# Fitting a helical minibinder to a surface of loops

How can a helix grip a site made mostly of loops? The target, a polymer-forming cytoskeletal protein from Acinetobacter (possibly just one domain of it), mixes greasy methionines, polar histidines and amides, and glycines with no side chain to hold. A binder must match them all in both shape and chemistry.

Target sequence: MLNIENNLIIHEKIDQDVTILKGGFLTLHGQITRNLYIQAGGTAVIHGMVVENLYIDPQGTAIVNGMVCKDVLNKGSFSATGMVCGNVINLSKD

Starting binder, 91 residues: NNEYKNMTSKEFYDIAKTLAEMVVLALKKTKGNLEKVEKLMKKHAEVHPELFAAKDFKKFAKILLRKELKKEGIKDKYSKELMKILEKLTN

In silico complex, binder last:
């Protein structure tokens, strides 16, 4: 499990689960070969790939311009111009 | 949005490799739906115009997409269309 609590731009492959903590801001051009978890106050901008699931906690934010290869479980804020290959399950309040 | 200005050739190579893998996986997940895969590629280029204009990215994207298509055994008719789409987007 890789924890991100700062501002990072990543171009390479990450062969583990990733969690964006409060204050973390990930810009991903490469890929995460497993799951991405976004905690409250965390942000991810995905231009590359998340090969498994994307989980967004309340007050977490994800923007997907690339691809999530399985499901998105959204309890926070999610938008996509890219592709979600599985289901987008929105559990956040309106 | 000029984050690509100071990027190295290796960083462009890594991005191009991810794009190639994403295109082939999208083709497989959509069961050969070239229209959906083309839409993904076009949107990616719209979000990243300076990337698709960069010389190193253009070179690596073409090489690596062709390599990935061959590695994954993608039929020639799909491969030719996908390379044609990439050529248009890197023009």
């Amino acid at each position: 499990m890789l924890n991100i609590e700062n501002n990072l731009i990543i171009h390479e492959k990450i062969d583990q689960d990733v969690t964006i903590l409060k204050g973390g801001f990930l810009t991903l051009h490469g890929q995460i070969t497993r799951n991405l978890y976004i905690q409250a106050g965390g942000t991810a901008v995905i231009h590359g790939m998340v090969v498994e699931n994307l989980y967004i906690d309340p007050q977490g934010t994800a923007i997907v311009n690339g691809m999530v290869c399985k499901d998105v479980l959204n309890k926070g804020s999610f938008s996509a111009t890219g592709m979600v290959c599985g289901n987008v399950i929105n559990l956040s309040k309106d | 949005n000029n984050e690509y200005k100071n990027m190295t050739s290796k960083e462009f190579y890594d991005i191009a490799k991810t794009l190639a893998e994403m295109v082939v996986l999208a083709l497989k997940k959509t069961k050969g739906n070239l229209e959906k895969v083309e839409k993904l590629m076009k949107k990616h280029a719209e979000v990243h115009p300076e990337l698709f204009a960069a010389k190193d990215f253009k070179k690596f994207a073409k090489i690596l997409l062709r390599k990935e298509l061959k590695k994954e055994g993608i039929k020639d008719k799909y491969s030719k269309e996908l390379m044609k789409i990439l050529e248009k987007l890197t023009n």

All structures and outcomes here are computed, not measured. Each variant is made from the best design so far, the incumbent, and ranked against it. Substitutions are always in the binder.

## 1. Positions 3 and 30

Problem: What happens when Glu3 in helix 1 changes to Gln, and Thr30 in helix 2 to Asn?

Solution: The variant ranks worse and is dropped. Gln3 keeps the hydrogen bond to target His29, but Asn30 only grazes target Met83, against which Thr30 packs. Losing threonine's methyl group beside a methionine is a plausible cause, though neither substitution is tested alone.

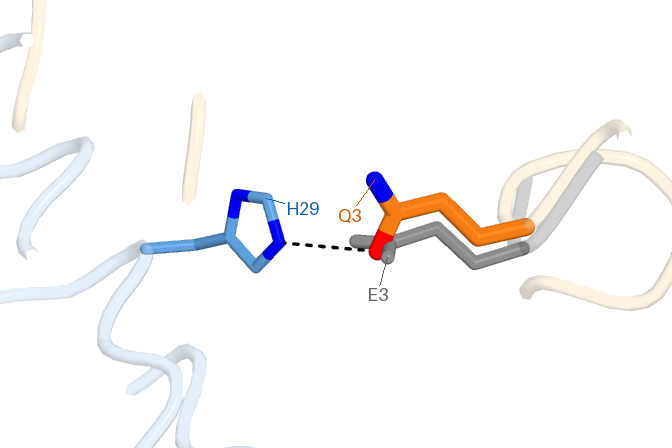
Glu3 to Gln near target His29, with the old side chain gray, the new one orange and target residues blue. Throughout, dashed lines are the polar contacts of just the one model drawn; the text counts only contacts that most of the models share.

## 2. Position 7

Problem: Met7 sits in a binder loop. What does changing it to Glu do?

Solution: The ranking is about the same, so the incumbent stays. Met7 packs on target His11, whereas Glu7 has no steady partner. Tyr4 and Ile15 lose target His29, and Leu40 trades target Met83 for Gly66 and Met67. Met7's contact appears dispensable.

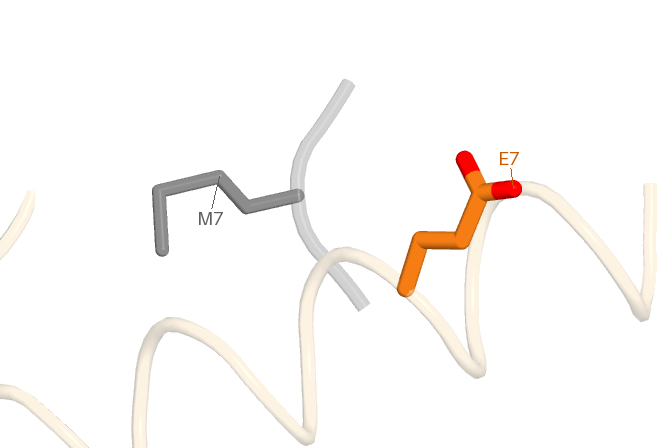
Met7 to Glu, with the old binder laid onto the new pose and no target residue close enough to draw.

## 3. Positions 26 and 29

Problem: How does helix 2 respond to Ala26 to Gln together with Lys29 to Arg?

Solution: This variant ranks far worse and is discarded. In the incumbent, Ala26 packs on target Met67 and Met83, and Lys29 on target Cys85. The variant cannot be placed reliably on the target. A long polar glutamine may not fit alanine's greasy niche, but arginine could share the blame.

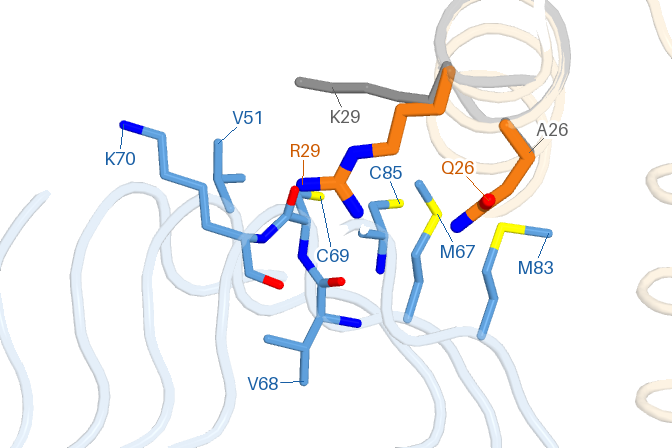
Ala26 to Gln and Lys29 to Arg, laid onto the earlier pose near target Met67, Met83 and Cys85.

## 4. Positions 11 and 22

Problem: What follows from Glu11 to Ala and Met22 to Gln, both in helix 2?

Solution: The pair ranks far worse, leaving the incumbent in place. Glu11 rests on target His11, and Met22 on target Met49, Gly66 and Met67; with the substitutions, no dependable pose emerges. Burying an amide among methionines is probably costly, although Ala11's part is unknown.

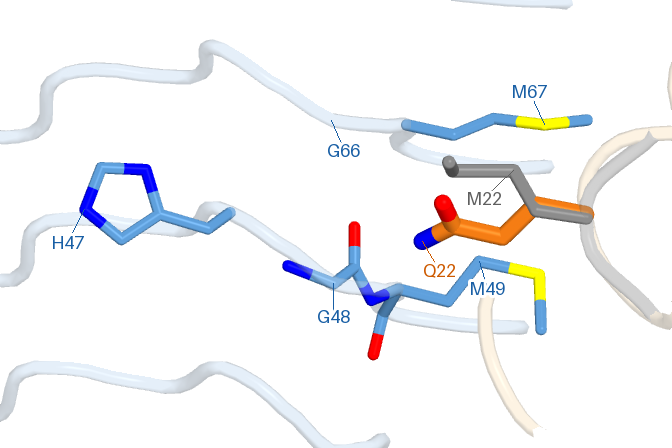
Met22 to Gln, laid onto the earlier pose near target Met49, Gly66 and Met67.

## 5. Positions 43 and 48

Problem: Lys43 in helix 3 changes to Asn, and His48 in a loop also to Asn. How does the design fare?

Solution: It ranks better and becomes the incumbent. Lys43 only brushes target Thr81, while Asn43 hydrogen-bonds to that residue's backbone. Asn48 still packs on target His47 but lacks His48's hydrogen bond to it. A short amide pairing with exposed backbone could explain the gain, but the credit belongs to both substitutions together.

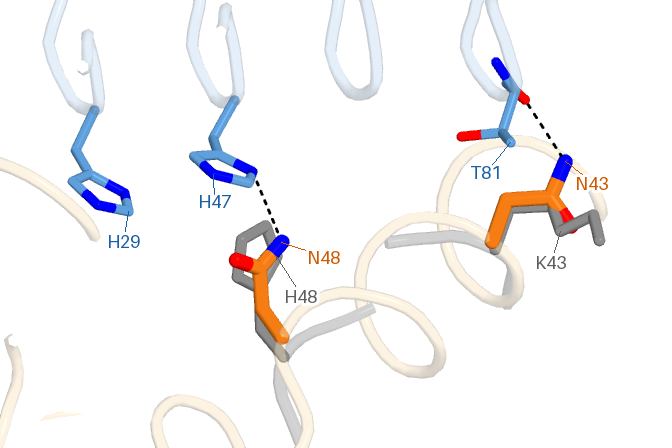
Lys43 to Asn and His48 to Asn, with target His29, His47 and Thr81.

## 6. Position 3

Problem: What is the effect of shortening Glu3 to Asp in helix 1?

Solution: The two designs rank about level, and Glu3 stays. It hydrogen-bonds to and packs on target His29, while Asp3 makes no lasting contact. Binder Asn2 now bonds to that histidine, perhaps compensating.

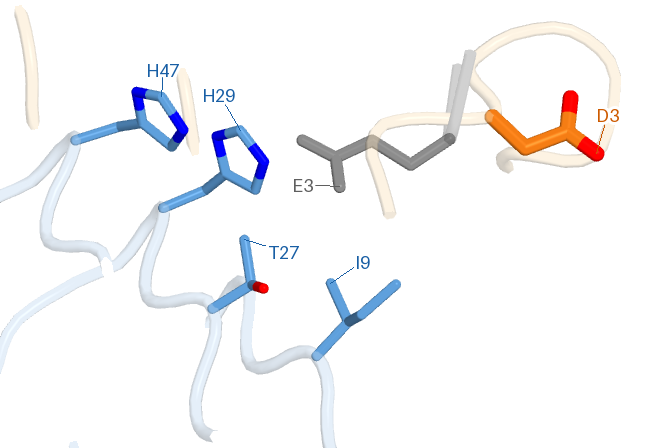
Glu3 to Asp, with target Ile9, Thr27, His29 and His47.

## 7. Positions 26 and 47

Problem: What comes of Ala26 to Val in helix 2, with Val47 to Met in helix 3?

Solution: The result ranks worse and is not kept. Val26 adds target Met67 to alanine's contact with Met83, and Met47 packs on target Asn65 as valine does. Helix 1 gains contacts too, but Leu25 loses target Cys69. Extra bulk may shift the helices, though the contacts do not settle the cause.

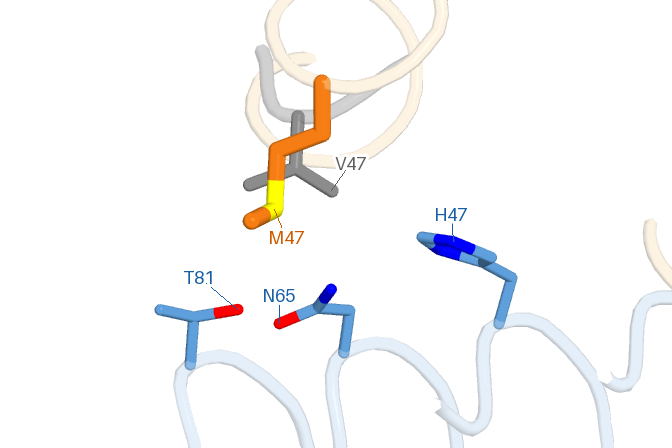
Val47 to Met, with target His47, Asn65 and Thr81.

## 8. Positions 11 and 48

Problem: How does Glu11 to Ser in helix 2, combined with Asn48 to Asp in the loop, compare?

Solution: The combination ranks better, and both substitutions carry forward. Ser11 keeps the packing on target His11 and adds a hydrogen bond, a natural pairing of hydroxyl and imidazole. Asp48 leaves target His47 and just skims His29. Meanwhile, Asn43 packs on target Thr81 and bonds to the backbone of Asn65. These polar contacts may underlie the gain, but neither substitution is isolated.

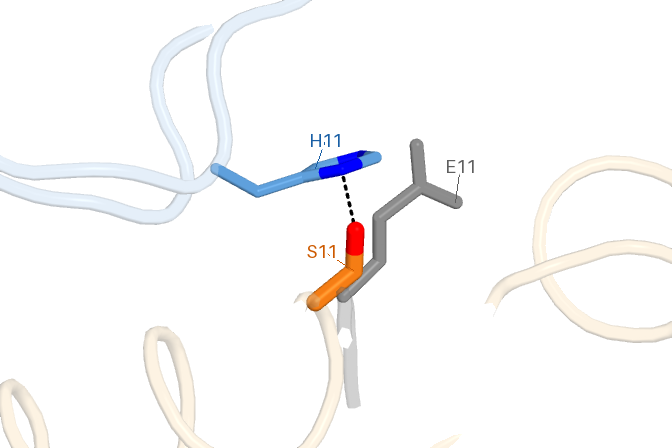
Glu11 to Ser beside target His11.

## 9. Positions 11 and 36

Problem: What if Ser11 changes to Arg in helix 2, and Lys36 to Glu in helix 3?

Solution: The variant ranks worse, so the incumbent holds. Arg11 packs on target His11 without serine's hydrogen bond, and Glu36 loses lysine's faint contact with target Met83. A small hydroxyl may suit the histidine more, but the charge reversal at 36 could also matter.

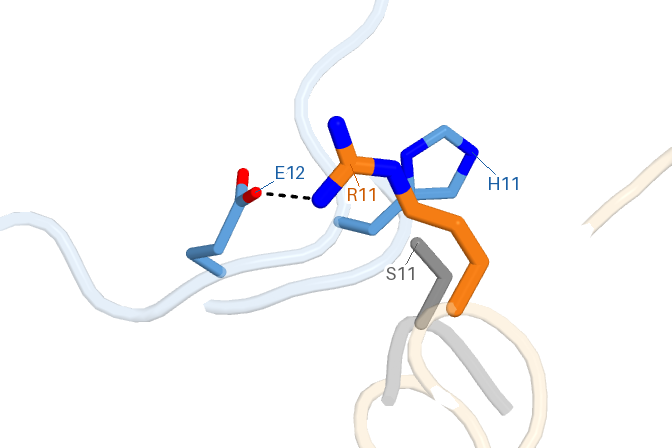
Ser11 to Arg, with target His11 and Glu12.

## 10. Positions 21 and 25

Problem: How do Glu21 to Ile and Leu25 to Val, a turn apart on helix 2, affect the ranking?

Solution: It is essentially unchanged, and neither is adopted. Ile21 exchanges a hydrogen bond to target Gln31 for packing on Met49. The shorter Val25 keeps target Met67 but loses Cys69. With other contacts shifting too, gains and losses may cancel.

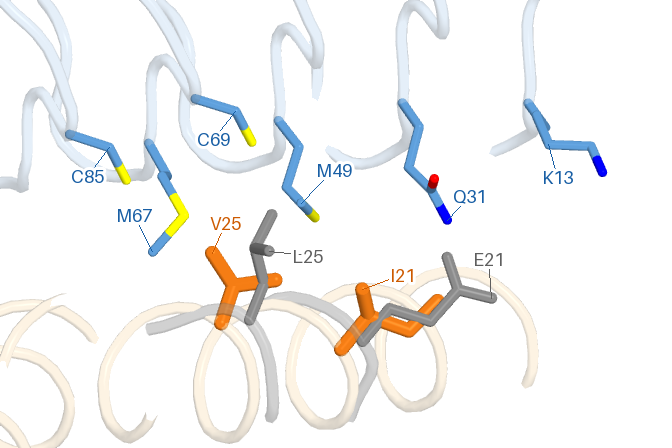
Glu21 to Ile and Leu25 to Val, with target Gln31, Met49, Met67 and Cys69.

## 11. Position 43

Problem: Asn43 to Gln lengthens a helix 3 side chain by one methylene. Does that matter?

Solution: It does: Gln43 ranks worse, and Asn43 stays. Asparagine hydrogen-bonds to target Thr81 and the backbone of Asn65, while glutamine only grazes Thr81. Ser11 also loses its bond to target His11. The same amide on a longer arm probably overshoots its partners.

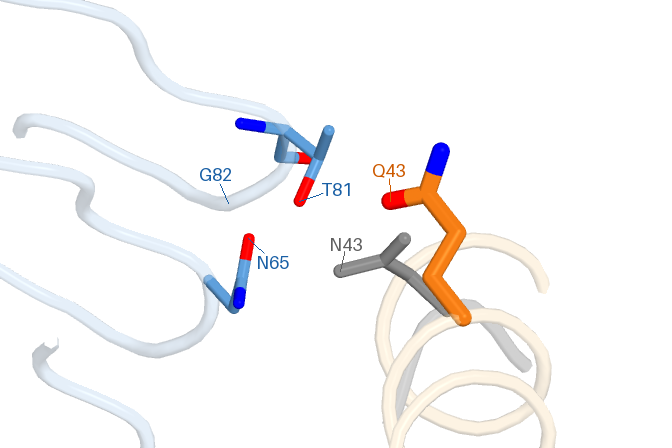
Asn43 to Gln, with target Asn65, Thr81 and Gly82.

## 12. Position 47

Problem: What does Val47 to Ile do in helix 3?

Solution: The variant ranks about even with the incumbent, which remains. Both side chains pack on target Asn65. Asn43 loses its contacts with target Asn65 and Thr81 at no evident cost, so those contacts alone cannot explain the rankings.

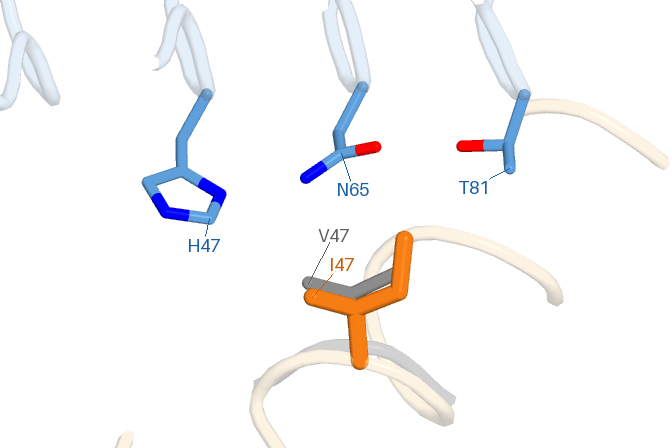
Val47 to Ile, with target His47, Asn65 and Thr81.

## 13. Positions 14 and 29

Problem: Where do Asp14 to Leu and Lys29 to Gly, both in helix 2, leave the design?

Solution: It ranks much as before, and the pair is set aside. Leu14 keeps aspartate's contact with target Glu12 and adds Lys13. Gly29 gives up target Cys85, while Ser11's hydrogen bond and Leu25's contact with target Cys69 disappear. The added packing may offset these losses.

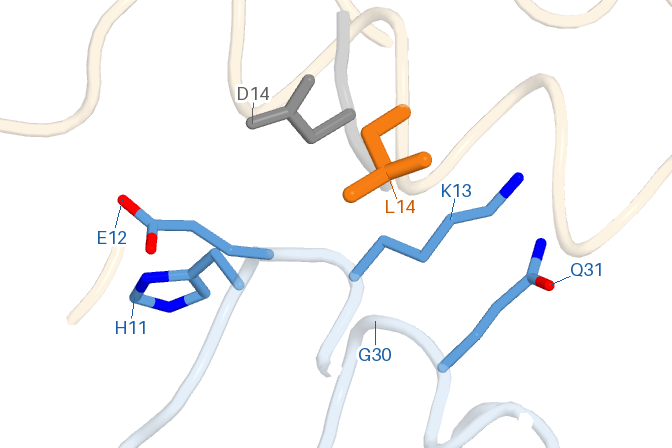
Asp14 to Leu, with target His11, Glu12 and Lys13.

## 14. Positions 21 and 40

Problem: What is the outcome of Glu21 to Trp in helix 2, plus Leu40 to Tyr in helix 3?

Solution: The design ranks far worse and is abandoned. In the incumbent, Glu21 bonds to target Gln31, and Leu40 lightly touches target Gly66, Gly82 and Met83. The variant has no trustworthy pose. Since Ile21 is tolerated in variant 10, aromatic bulk at either position is a likelier cause than the lost bond.

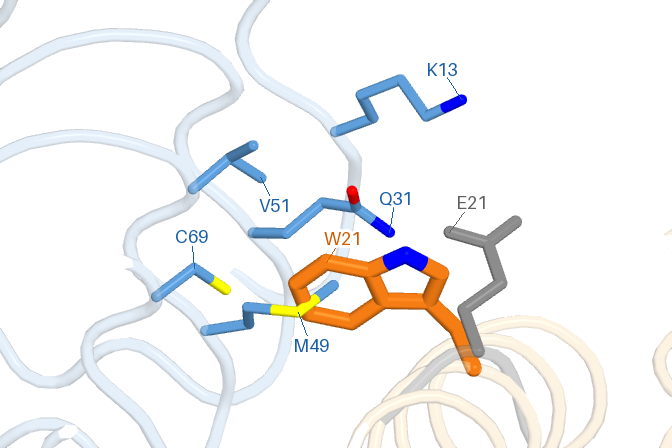
Glu21 to Trp, laid onto the earlier pose near target Gln31, Met49 and Cys69.

## 15. Position 25

Problem: How does Leu25 to Met, in helix 2, compare?

Solution: Met25 ranks better and joins the incumbent. It keeps leucine's contacts with target Met67 and Cys69 and also reaches Met49, while Leu40 now packs on target Met83. The longer, flexible side chain probably molds to this sulfur-rich patch more fully than branched leucine or valine.

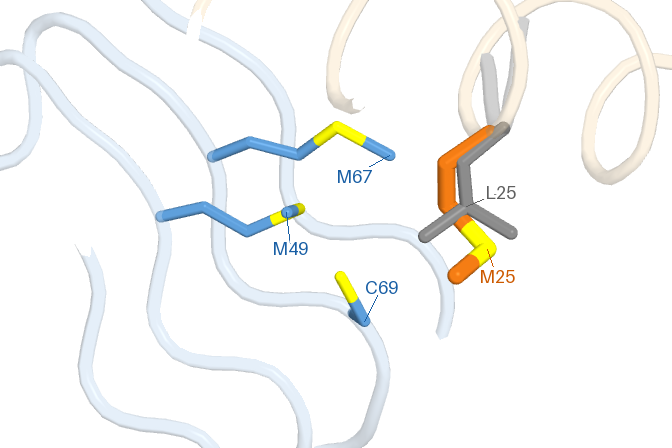
Leu25 to Met, with target Met49, Met67 and Cys69.

## 16. Position 22

Problem: What happens with Met22 to Val in helix 2?

Solution: Valine ranks worse, so Met22 is retained. Methionine covers target Gly48, Met49, Gly66 and Met67, whereas valine reaches only the methionines. Met25, Ala26 and Leu40 also lose contacts. Hydrophobicity alone seems insufficient: lying against the glycines apparently takes length too.

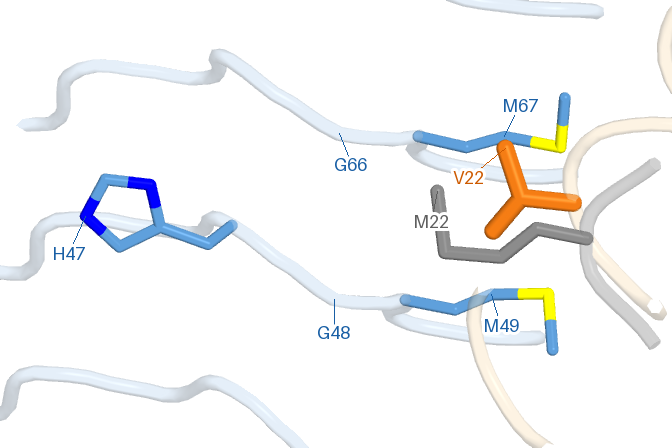
Met22 to Val, with target Gly48, Met49, Gly66 and Met67.

## 17. Position 18

Problem: How does the design respond to Thr18 to Leu in helix 2?

Solution: It ranks far worse, and Thr18 stays. Threonine packs on target Gly30 and hydrogen-bonds to Gln31. Leucine packs on both and on Met49, but cannot form that bond, and Ser11 and Ile15 lose target His11. The larger side chain may lever this end of the helix away.

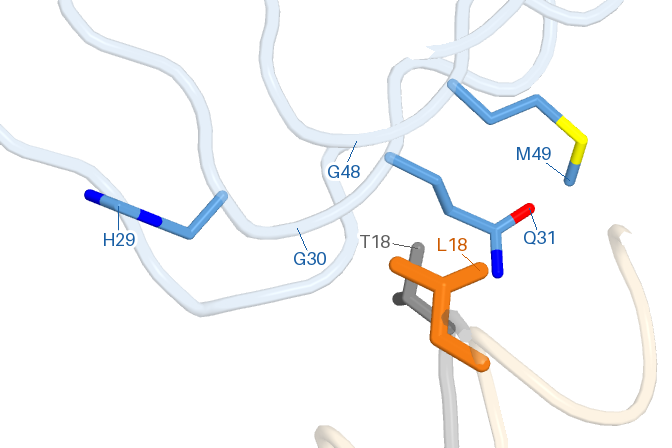
Thr18 to Leu, with target Gly30, Gln31 and Met49.

## 18. Positions 14 and 29

Problem: What results from Asp14 to His and Lys29 to Tyr in helix 2?

Solution: The pair ranks worse and is not adopted. His14 still packs on target Glu12, and Tyr29 on target Cys85. Thr18 gains target Gly48 while Ala26 loses target Met67. These small shifts do not explain the decline.

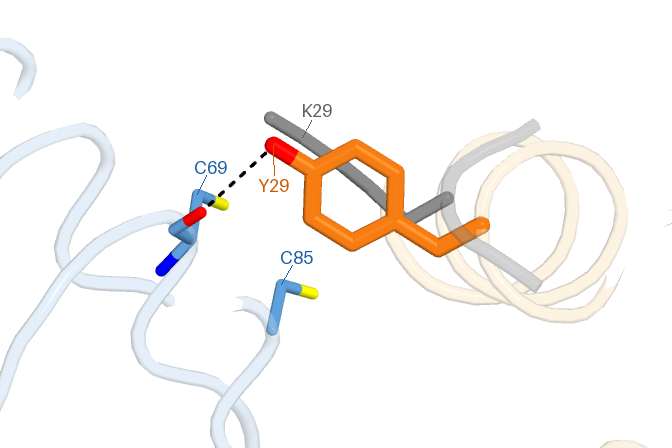
Lys29 to Tyr, with target Cys69 and Cys85.

## What this target wants

The overall best is variant 15, which ranks far better than the start and has a confidently predicted interface. It carries Glu11 to Ser, Leu25 to Met, Lys43 to Asn and His48 to Asp.

Final binder: NNEYKNMTSKSFYDIAKTLAEMVVMALKKTKGNLEKVEKLMKNHAEVDPELFAAKDFKKFAKILLRKELKKEGIKDKYSKELMKILEKLTN

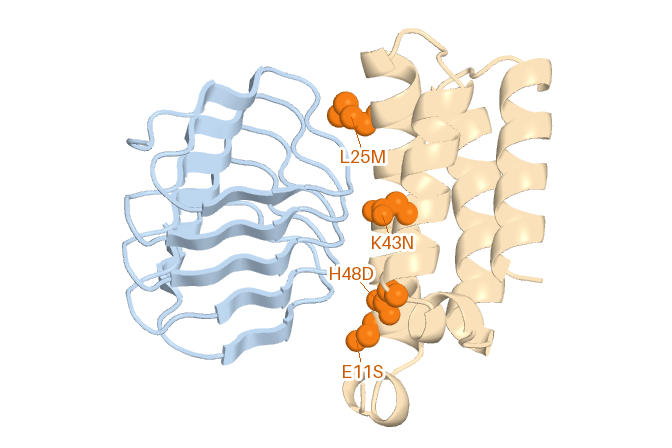
The final complex, with the target pale blue, the binder pale orange and side chains that differ from the start as orange spheres.

The predictions favor long, flexible, nonpolar side chains at the center of helix 2: Met22 and Met25 spread over target Met49 and Met67 and the neighboring glycines and Cys69. Beside them, Ala26, Thr30 and Leu40 meet target Met83, though these are tested only in paired substitutions.

Around that core, the predictions favor short polar residues: Thr18 at target Gly30 and Gln31, Asn43 at target Thr81 and Asn65, and, less certainly, Ser11 at target His11. Asp48 arrives with Ser11 and has no established role. Positions 3, 7 and 47 tolerate some change.

They disfavor shortening Met22, putting leucine at 18 and lengthening Asn43. Paired substitutions also caution against glutamine at 22 or 26 and aromatic rings at 21 or 40. At this site, a side chain's reach appears to matter as much as its polarity.